# Designing an antibody against Lactococcus ComGG

The starting design is an antibody Fv that sits across the β-strands of competence protein ComGG from Lactococcus.

Target: MTAVVDNQKNLNSQKSFLIAQLMAKMTVGMSHDQTNGKIVFNHGRVEYQKTGEKLVISVSLTDGGDYRFKLPLSEKTN

Starting design: VH: EVQLEQSGAELMKPGASVKISCKATGYTFTDYFVEWIKQRPGHSLEWIGEIYPALNLAYYNEKVKGKVTFTADASSNTAYMQLSSLTSEDSAVYYCARWNPSSQYWGQGTTLTVSS VL: DIELTQSPATLSVTPGDSVSLSCRASQSIYGFLHWYQQKSHESPRLLIKYATQSMSGIPSRFSGSGSGTDFTLSINSVETEDFGVYFCQQSYSGAYTFGGGTKLDIK

Predicted complex (target, then binder):
């Protein structure tokens, strides 16, 4: 029973992180020219601020997960 | 103009439950988070949580887990906060607010007094 | 939880003085720091968002600076209407937190 509970908790944490990571990636595209903002998603919300050429991103999930990312503002194209 | 009108003061006994309302006018209610903030006399502000009315998605400060429930009624443009199992620690002024986007609006506050 | 420590707790000044209010975060919050003013018997009022961005209608004597862990609210030439309590608030963590406040008093 304990091992099953531990595996379920770990799996839910991995899912939450992947969802948060996706929300952060989407936020880069959705931020456009705004220096800061707050965006609503079905699984949570994002608050972001531009710092230099990066976007600092705070993700808060409805399950209580709280994740932070720092992503480049744009991807260079060749 | 944007206005948040809260329900009136409440005097409650320990162990009871209370529901505080926050009626929004002057903007599209379902498009913005409603924040809930607690302030005990002589204390700082405490963020309780928020609700996004369009999806009824609520986020709670972990410290209020099991104490507080948010709901929102899009047909009446009203957000609600229910407090359960009241104790003297729940005596405070409670604010609703709209913090997002560029402008911030606050309700007038609802005073809750819990006395034995 | 991210703890915000405001200092001093009380600041007694004469109108015309210039003051600085400090807010220190327990960890880096980058620029996710906001300043509020609360006058007696009133709801709080947002003055500065994201550390440095003044809200519309806020007098130019108010300014915010800092990033990371150390933040400052400056008031140049305090006016009588400025007396009250000032709070900082962070939005970097999903569980938003406020500082304990700095009371700005006359004298």
């Amino acid at each position: 029973m304990t091992a099953v509970v531990d595996n379920q908790k770990n799996l839910n944490s991995q899912k939450s992180f992947l969802i948060a990571q996706l929300m952060a990636k989407m936020t880069v595209g959705m931020s456009h020219d705004q220096t800061n903002g707050k965006i609503v998603f079905n699984h949570g919300r994002v608050e972001y601020q531009k710092t230099g050429e990066k976007l600092v991103i705070s993700v808060s999930l409805t399950d209580g997960g709280d994740y932070r990312f720092k992503l480049p503002l744009s991807e260079k194209t060749n | 103009e944007v206005q948040l009108e809260q329900s009136g003061a409440e005097l409650m006994k320990p162990g009871a439950s209370v529901k505080i309302s926050c009626k929004a006018t002057g903007y599209t209610f379902t498009d913005y988070f409603v924040e809930w903030i607690k302030q005990r006399p002589g204390h700082s502000l405490e963020w309780i949580g928020e609700i996004y009315p369009a999806l009824n998605l609520a986020y709670y400060n972990e410290k209020v887990k099991g104490k507080v429930t948010f709901t929102a009624d899009a047909s009446s443009n009203t957000a609600y906060m229910q407090l359960s199992s009241l104790t003297s620690e729940d005596s405070a002024v409670y604010y609703c607010a709209r913090w997002n986007p560029s402008s911030q609006y606050w309700g007038q506050g609802t005073t809750l007094t819990v006395s034995s | 939880d991210i703890e915000l420590t405001q200092s001093p707790a009380t600041l007694s000044v004469t109108p015309g003085d210039s003051v600085s209010l400090s807010c220190r975060a327990s960890q880096s919050i980058y620029g996710f720091l906001h300043w509020y003013q609360q006058k007696s018997h009133e709801s709080p009022r947002l003055l500065i968002k994201y550390a440095t961005q003044s809200m519309s209608g806020i007098p130019s004597r108010f300014s915010g600076s800092g990033s990371g862990t150390d933040f400052t609210l400056s008031i140049n030439s305090v006016e009588t209407e400025d007396f009250g309590v000032y709070f900082c608030q962070q939005s970097y963590s999903g569980a938003y937190t406020f500082g304990g406040g700095t009371k700005l008093d006359i004298k």

Heavy and light chain residues carry the prefixes H: and L:, while target residues have none. Numbering is sequential along each chain. All structures and binding effects described here are computed, not measured in a laboratory.

The heavy chain covers the stretch from K38 to R45, where H:E35 forms a salt bridge with K38 and H:E50 with both K38 and R45. The light chain lies over E47, Q49 and V56 and reaches D66, R68 and K70. Each candidate is built from, and compared with, the current lead, initially this design.

## Candidate 1

Problem: H:L57 rests against N42, and L:S93 hydrogen-bonds to D66. What do H:L57M and L:S93G do together?

Solution: They are predicted to diminish binding and are dropped. No reliable pose emerges. Glycine cannot make serine's side-chain hydrogen bond, which may matter in this setting.

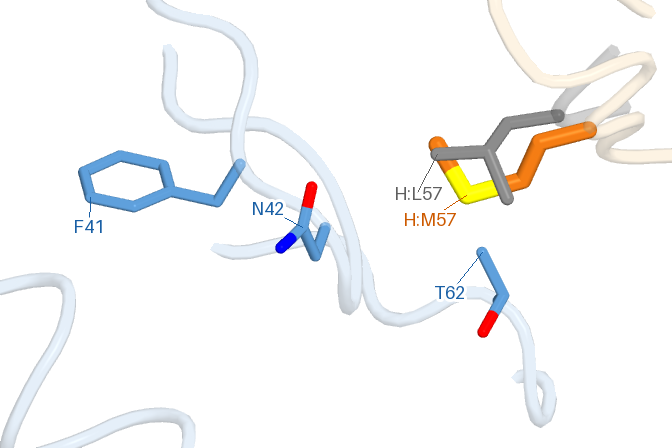
H:L57M overlaid on the lead's pose near F41, N42 and T62, with the old side chain gray, the new one orange and target residues blue. Each close-up shows one of several predicted models, with close polar atoms joined by dashes; only those that persist from model to model count as bonds in the text.

## Candidate 2

Problem: L:Y92 packs against R68, and its backbone bonds to S58. How does L:Y92W fare alongside H:L57M, which replaces the leucine touching N42?

Solution: Predicted binding is about the same, so the lead stays. Tryptophan keeps the old contacts and adds V56 and I57, while methionine settles on G44 and T62. Hydrogen bonds from H:Y59 to G44 and L:S93 to D66 disappear, perhaps offsetting the extra packing.

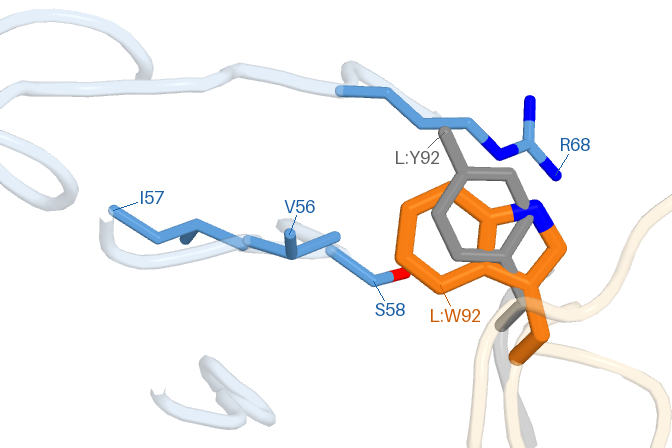
L:Y92W beside V56, I57, S58 and R68.

## Candidate 3

Problem: L:Y96 hydrogen-bonds to K38, R45 and E47, and L:Y30 lies on V56 and K70. What if L:Y96E and L:Y30F join H:L57Y, by N42, and L:Y92Q, by S58 and R68?

Solution: This is a poorer predicted binder, with uncertain placement, and is discarded. Glutamate might suit K38 and R45, but it could repel E47 and lacks tyrosine's reach. The other mutations may contribute too.

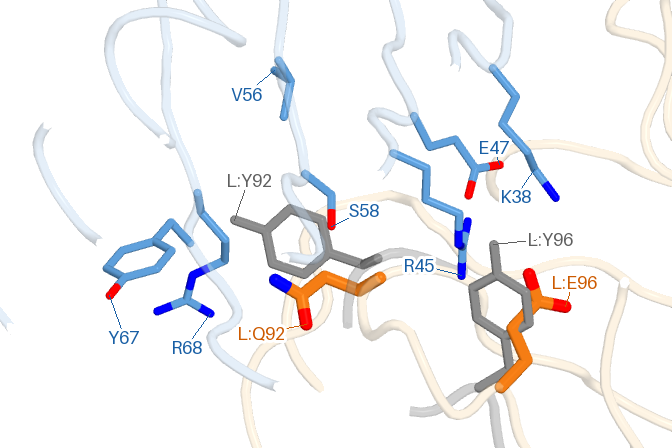
L:Y96E and L:Y92Q with K38, R45, E47, S58 and R68.

## Candidate 4

Problem: L:Y50 touches N36 and Q49 and hydrogen-bonds to E47. The backbone of L:G94 bonds to R45 and D66. What follows from L:Y50F with L:G94D?

Solution: A large predicted loss rules the pair out. The pose is unresolved, but the aspartate would probably sit near D66, setting acid against acid. Phenylalanine also lacks the hydroxyl that can bond to E47.

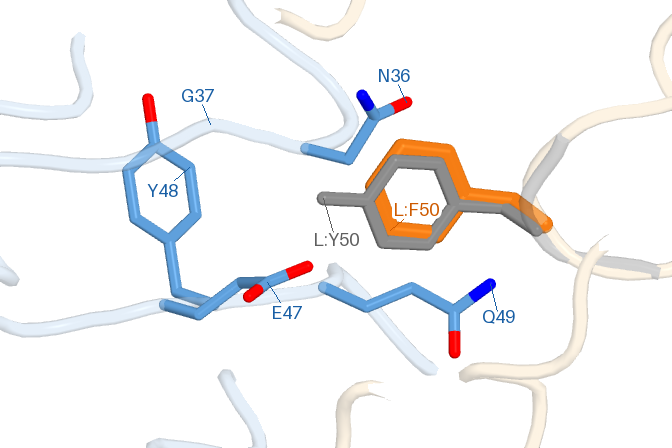
L:Y50F overlaid on the lead's pose near N36, E47 and Q49.

## Candidate 5

Problem: H:Y59 contacts G44, R45 and T62, and L:F32 covers E47, Y48, Q49 and V56. How do H:Y59W and L:F32A fare with L:Y50K and L:Y96L, which replace tyrosines bonded to E47?

Solution: The candidate is expected to be a much weaker binder and is not kept. It has no dependable pose. Removing several light-chain rings at once plausibly strips away the surface that fits around E47.

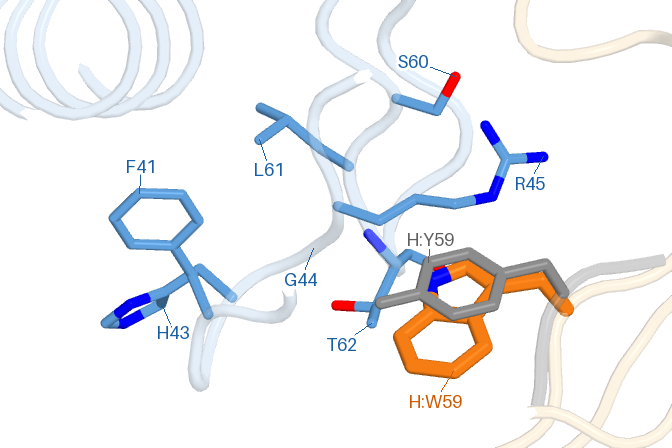
H:Y59W overlaid on the lead's pose near G44, R45 and T62.

## Candidate 6

Problem: H:N100 has no steady target contact, and the backbone of L:G31 bonds to Q49. What happens with H:N100L and L:G31L, plus L:Y92N by S58 and R68, and L:Y96Q by K38, R45 and E47?

Solution: Predicted binding is weaker, and the lead is unchanged. The placement is unclear. Amides can hydrogen-bond, but probably cannot fill the space left by the tyrosine rings.

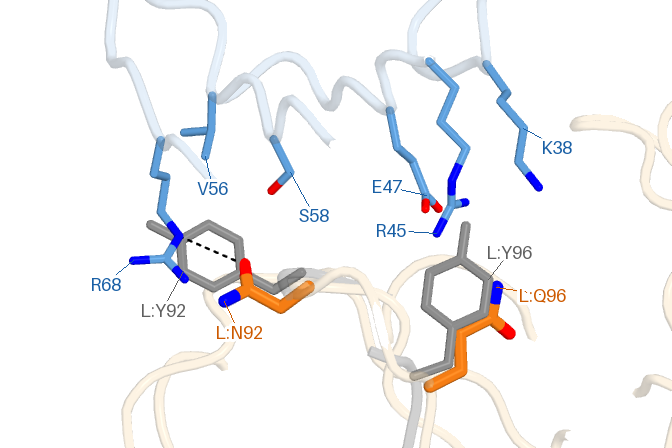
L:Y92N and L:Y96Q with K38, R45, E47, S58 and R68.

## Candidate 7

Problem: H:F33 packs against K38, V40 and R45, and H:E50 pairs with both of those basic residues. What is the effect of H:F33L with H:E50D?

Solution: The result is a predicted loss, so neither is retained. Without a trustworthy pose, reach is only a possible explanation: aspartate keeps the charge on a shorter arm, and leucine offers less surface than phenylalanine.

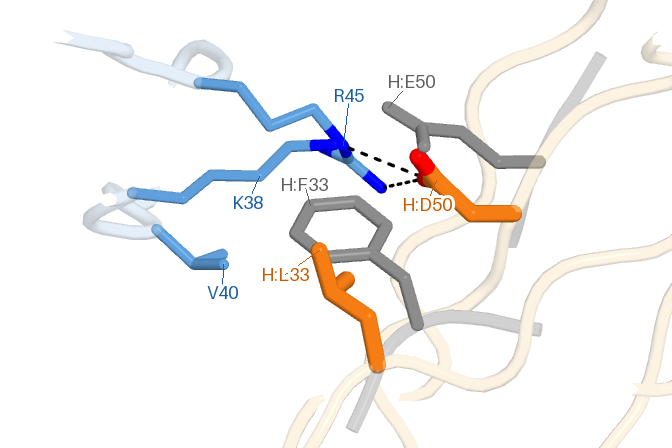
H:F33L and H:E50D beside K38, V40 and R45.

## Candidate 8

Problem: H:P101 makes no lasting target contact, while L:Y30 leans on V56 and K70. What do H:P101N and L:Y30E bring?

Solution: They are predicted to boost binding greatly, and this becomes the current lead. Glutamate still touches V56 and now forms a salt bridge with K70. Asparagine meets G37, and the L:Y92 backbone gains a bond to R68. Charge pairing and a newly engaged heavy-chain loop could both contribute.

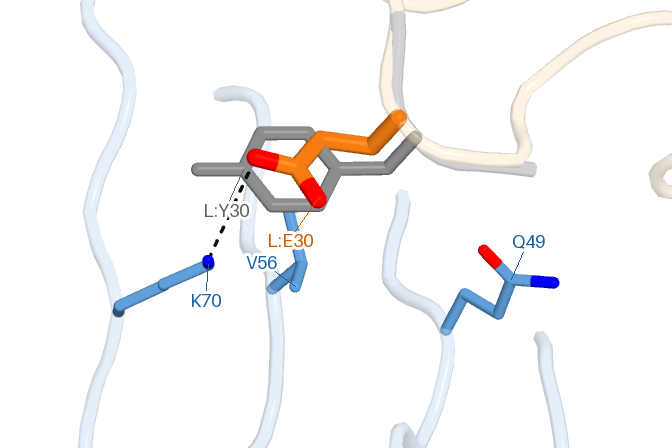
L:Y30E beside Q49, V56 and K70.

## Candidate 9

Problem: H:N101 touches G37, and L:F32 spans E47, Y48, Q49 and V56. How does H:N101Q with L:F32L compare?

Solution: Predicted binding is much weaker, and the lead stands. Glutamine bonds to Q34 instead of touching G37. Leucine keeps E47 and Q49 but loses Y48 and V56, suggesting that this patch prefers a broad ring, although L:Y92 now reaches V56.

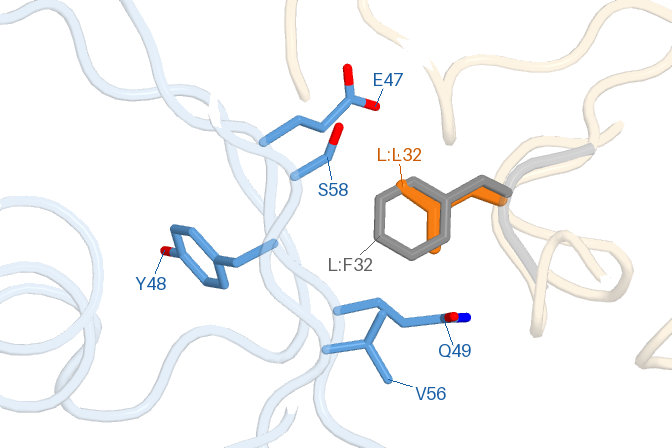
L:F32L with E47, Y48, Q49 and V56.

## Candidate 10

Problem: H:N101Y alters the residue on G37, and L:Y50S the one against N36, E47 and Q49. What is the outcome?

Solution: This much poorer predicted binder is set aside. Its pose is uncertain. Tyrosine may fit badly by G37, while serine is probably too small to cover N36 and Q49.

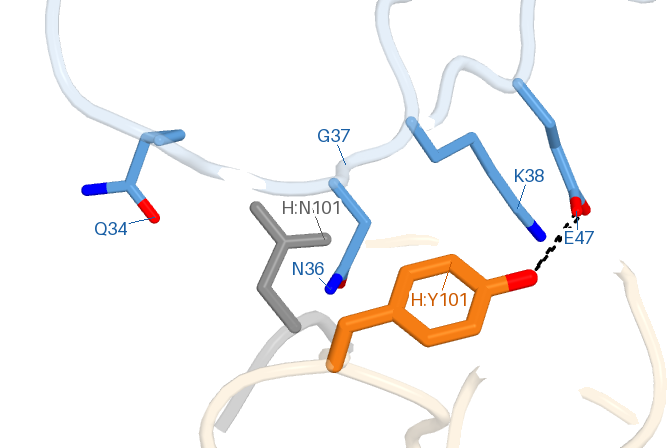
H:N101Y near Q34, N36, G37 and K38.

## Candidate 11

Problem: L:S91 hydrogen-bonds to E47. What happens when L:S91I accompanies H:N101A, at the G37 contact?

Solution: The pair is predicted to diminish binding sharply and goes no further. No convincing pose is found. Isoleucine would put branched, nonpolar bulk where a hydroxyl served E47, and alanine removes the amide near G37. Either could be costly.

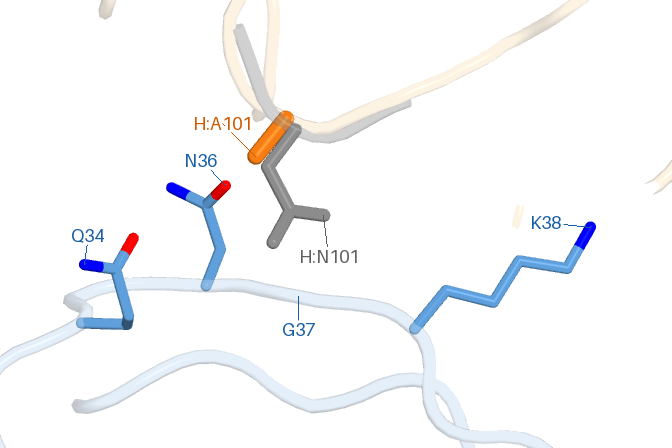
H:N101A overlaid on the lead's pose near N36, G37 and K38.

## Candidate 12

Problem: L:Y92 packs on R68 and makes backbone bonds to S58 and R68, as L:G94 does to R45 and D66. How do L:Y92W and L:G94R perform?

Solution: A predicted gain makes this the current lead. Tryptophan adds packing on V56 and S58. Arginine forms a salt bridge with D66, touches S60 and bonds to the L61 backbone. These contacts apparently outweigh its closeness to the like-charged R45 and the loss of heavy-chain salt bridges to K38, as H:E35 switches to R45. Tryptophan brought no gain in candidate 2, hinting at arginine, but neither is tested alone.

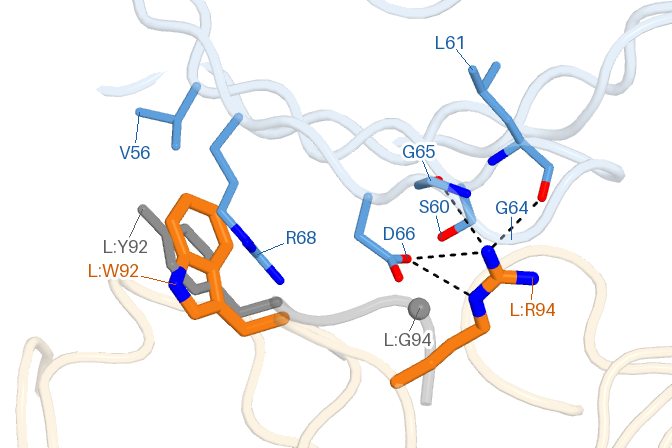
L:G94R and L:Y92W with V56, S60, L61, D66 and R68.

## Candidate 13

Problem: H:Y52 touches V40, and L:W92 covers V56, S58 and R68. L:S93 now bonds to R68, and L:Y96 to R45. What comes of H:Y52L, L:W92Q, L:S93W and L:Y96K?

Solution: The candidate is expected to be a far weaker binder and is abandoned. It cannot be placed reliably. Glutamine gives up tryptophan's broad face, and lysine brings positive charge toward R45, both plausible liabilities.

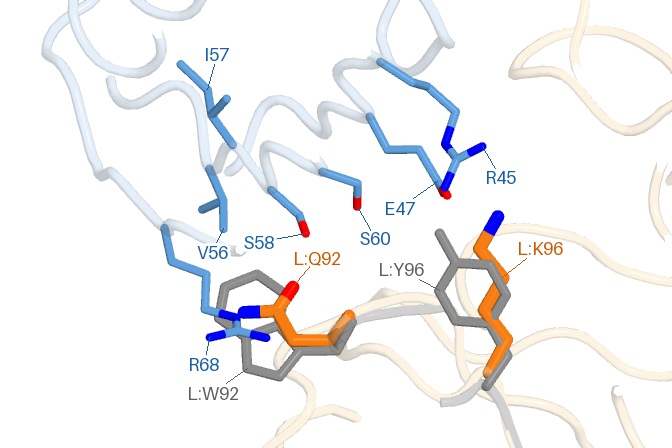
L:W92Q and L:Y96K overlaid on the lead's pose near R45, E47, V56 and R68.

## Candidate 14

Problem: H:N56 and H:S103 lack steady target contacts, H:L57 now touches T62, and L:S93 bonds to R68. What do H:N56G, H:L57M, H:S103D and L:S93G do?

Solution: This is a better predicted binder, and it becomes the current lead. Methionine spreads over V40, G44 and T62, and the heavy-chain salt bridges to K38 return. L:G93 only grazes R45 and R68, while H:G56 and H:D103 still lack steady contacts. H:L57M and L:S93G gave a predicted loss in candidate 1, so their effect seems to depend on the surrounding residues.

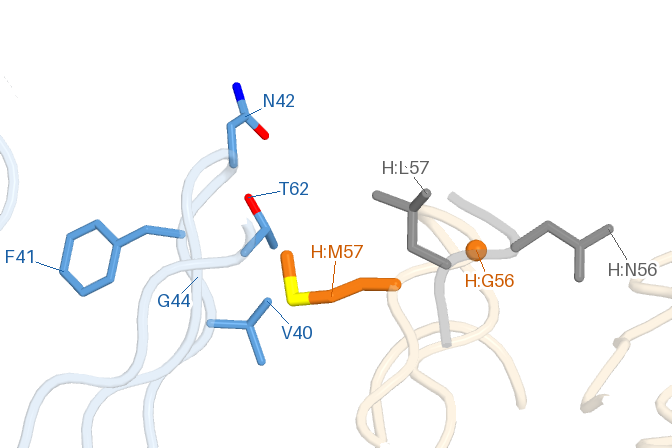
H:L57M and H:N56G near V40, G44 and T62, with the old binder overlaid on the new pose.

## Candidate 15

Problem: H:Y59 now packs on R45 and S60 and bonds to their backbones. Framework residue L:K49 just brushes N36. How do H:Y59R and L:K49R fare?

Solution: Predicted binding is far weaker, so the lead holds. H:R59 loses those hydrogen bonds and places its charge beside R45, while L:R49 still hardly meets N36. H:M57 also leaves V40. Repulsion from R45 is a likely cause.

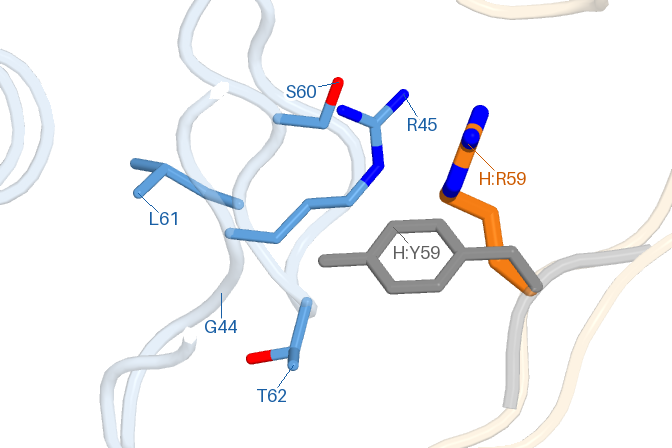
H:Y59R beside G44, R45, S60 and T62.

## Candidate 16

Problem: H:Y59L replaces the tyrosine bonded to R45 and S60, and L:Y50M the one against N36, E47 and Q49. What does the exchange do?

Solution: Predicted binding is essentially unchanged, and the lead is kept. Leucine packs on R45 and T62, and methionine on N36 and Q49. The tyrosines' hydrogen bonds and the L:E30 salt bridge to K70 vanish, but H:L55 reaches V40, L:W92 reaches I57 and L:Y96 bonds to R45. Packing seems able to compensate, so neither tyrosine looks indispensable.

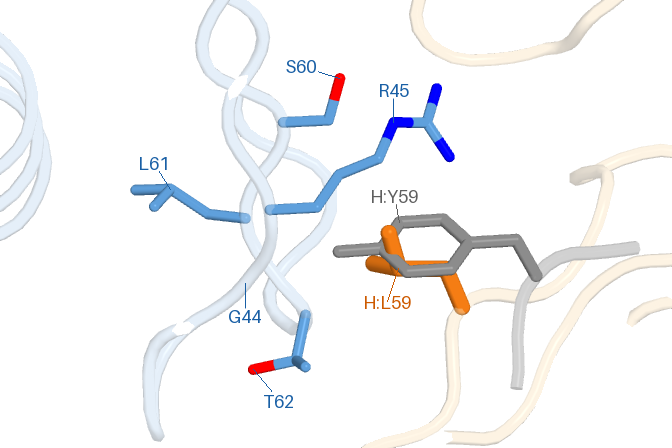
H:Y59L beside R45, S60 and T62.

## Candidate 17

Problem: L:Q53 hydrogen-bonds to T35 and N36. L:R94 pairs with D66 and bonds to R45, L61 and G64. What results from L:Q53S with L:R94F?

Solution: The predicted loss is large, and both are rejected. The pose is doubtful, but phenylalanine can supply neither arginine's charge nor its side-chain hydrogen bonds, and serine may fall short of T35 and N36.

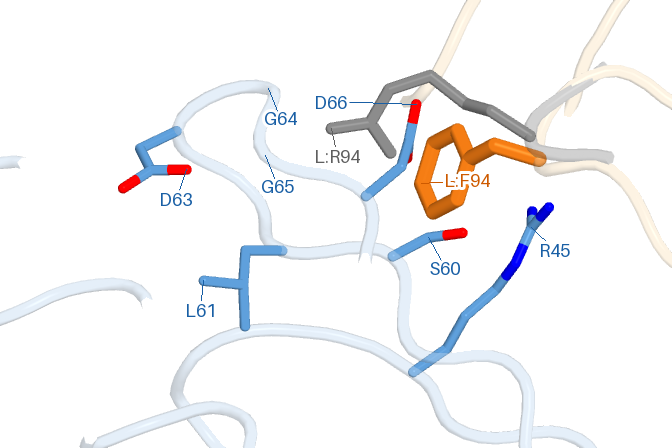
L:R94F overlaid on the lead's pose near R45, L61, G64 and D66.

## Candidate 18

Problem: H:F33 lies on K38, V40 and R45, H:Y52 touches V40, L:G31 skims Q49, and L:R94 pairs with D66. What about H:F33S, H:Y52L, L:G31S and L:R94S?

Solution: Together they make a much poorer predicted binder, and the lead remains. No firm pose emerges. The set removes the rings around V40 along with the charge facing D66, and either could explain the result.

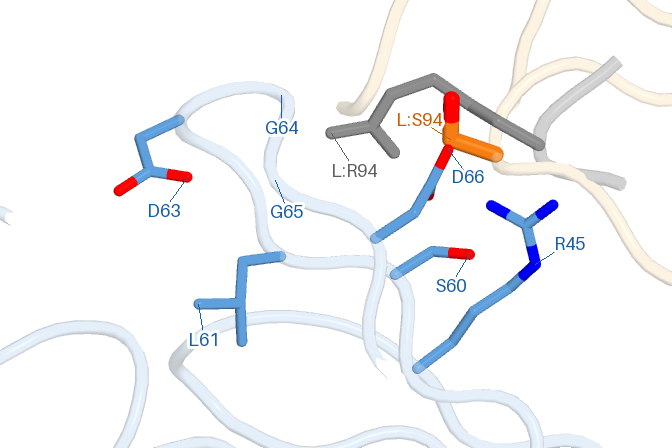
L:R94S near R45, L61, G64 and D66.

## The final design and what ComGG wants

Candidate 14 is the best overall. It has a confidently modelled interface and is expected to be a far stronger binder than the start. It carries H:N56G, H:L57M, H:P101N, H:S103D, L:Y30E, L:Y92W, L:S93G and L:G94R.

Final design: VH: EVQLEQSGAELMKPGASVKISCKATGYTFTDYFVEWIKQRPGHSLEWIGEIYPALGMAYYNEKVKGKVTFTADASSNTAYMQLSSLTSEDSAVYYCARWNNSDQYWGQGTTLTVSS VL: DIELTQSPATLSVTPGDSVSLSCRASQSIEGFLHWYQQKSHESPRLLIKYATQSMSGIPSRFSGSGSGTDFTLSINSVETEDFGVYFCQQSWGRAYTFGGGTKLDIK

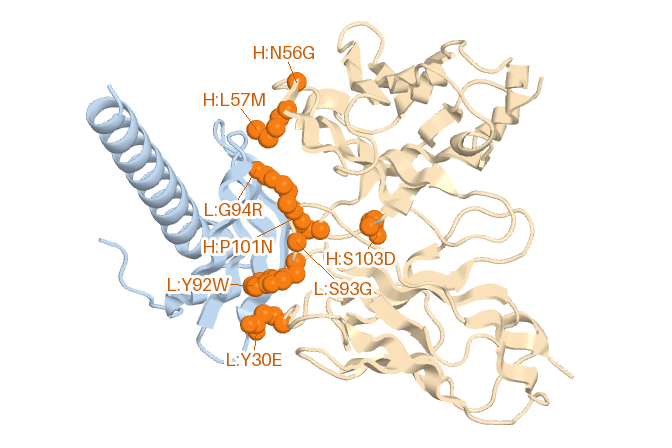
The final complex, with the target pale blue, the binder pale orange and side chains that differ from the start as orange spheres.

Because mutations come in groups, individual preferences are inferred. The predictions favor matched charges: H:E35 and H:E50 facing K38 and R45, L:E30 facing K70, and L:R94 reaching D66 and the nearby backbone.

They also favor broad rings on the strands, with H:F33 and H:Y52 around V40, L:F32 over E47 to Q49 and V56, and L:W92 along V56, S58 and R68. Flexible H:M57 fits across V40, G44 and T62. Polar contacts come from L:S91 and L:Y96 at E47, L:Q53 at T35 and N36, and H:N101 at G37 and K38. H:Y59 and L:Y50 can give way together to leucine and methionine with little predicted change.

The predictions argue against shrinking the rings at H:F33, L:F32, L:W92 and L:Y96, replacing H:N101 or L:R94, and placing an acid beside D66. They also disfavor positive charge near R45 unless, like L:R94, it has an acidic partner within reach.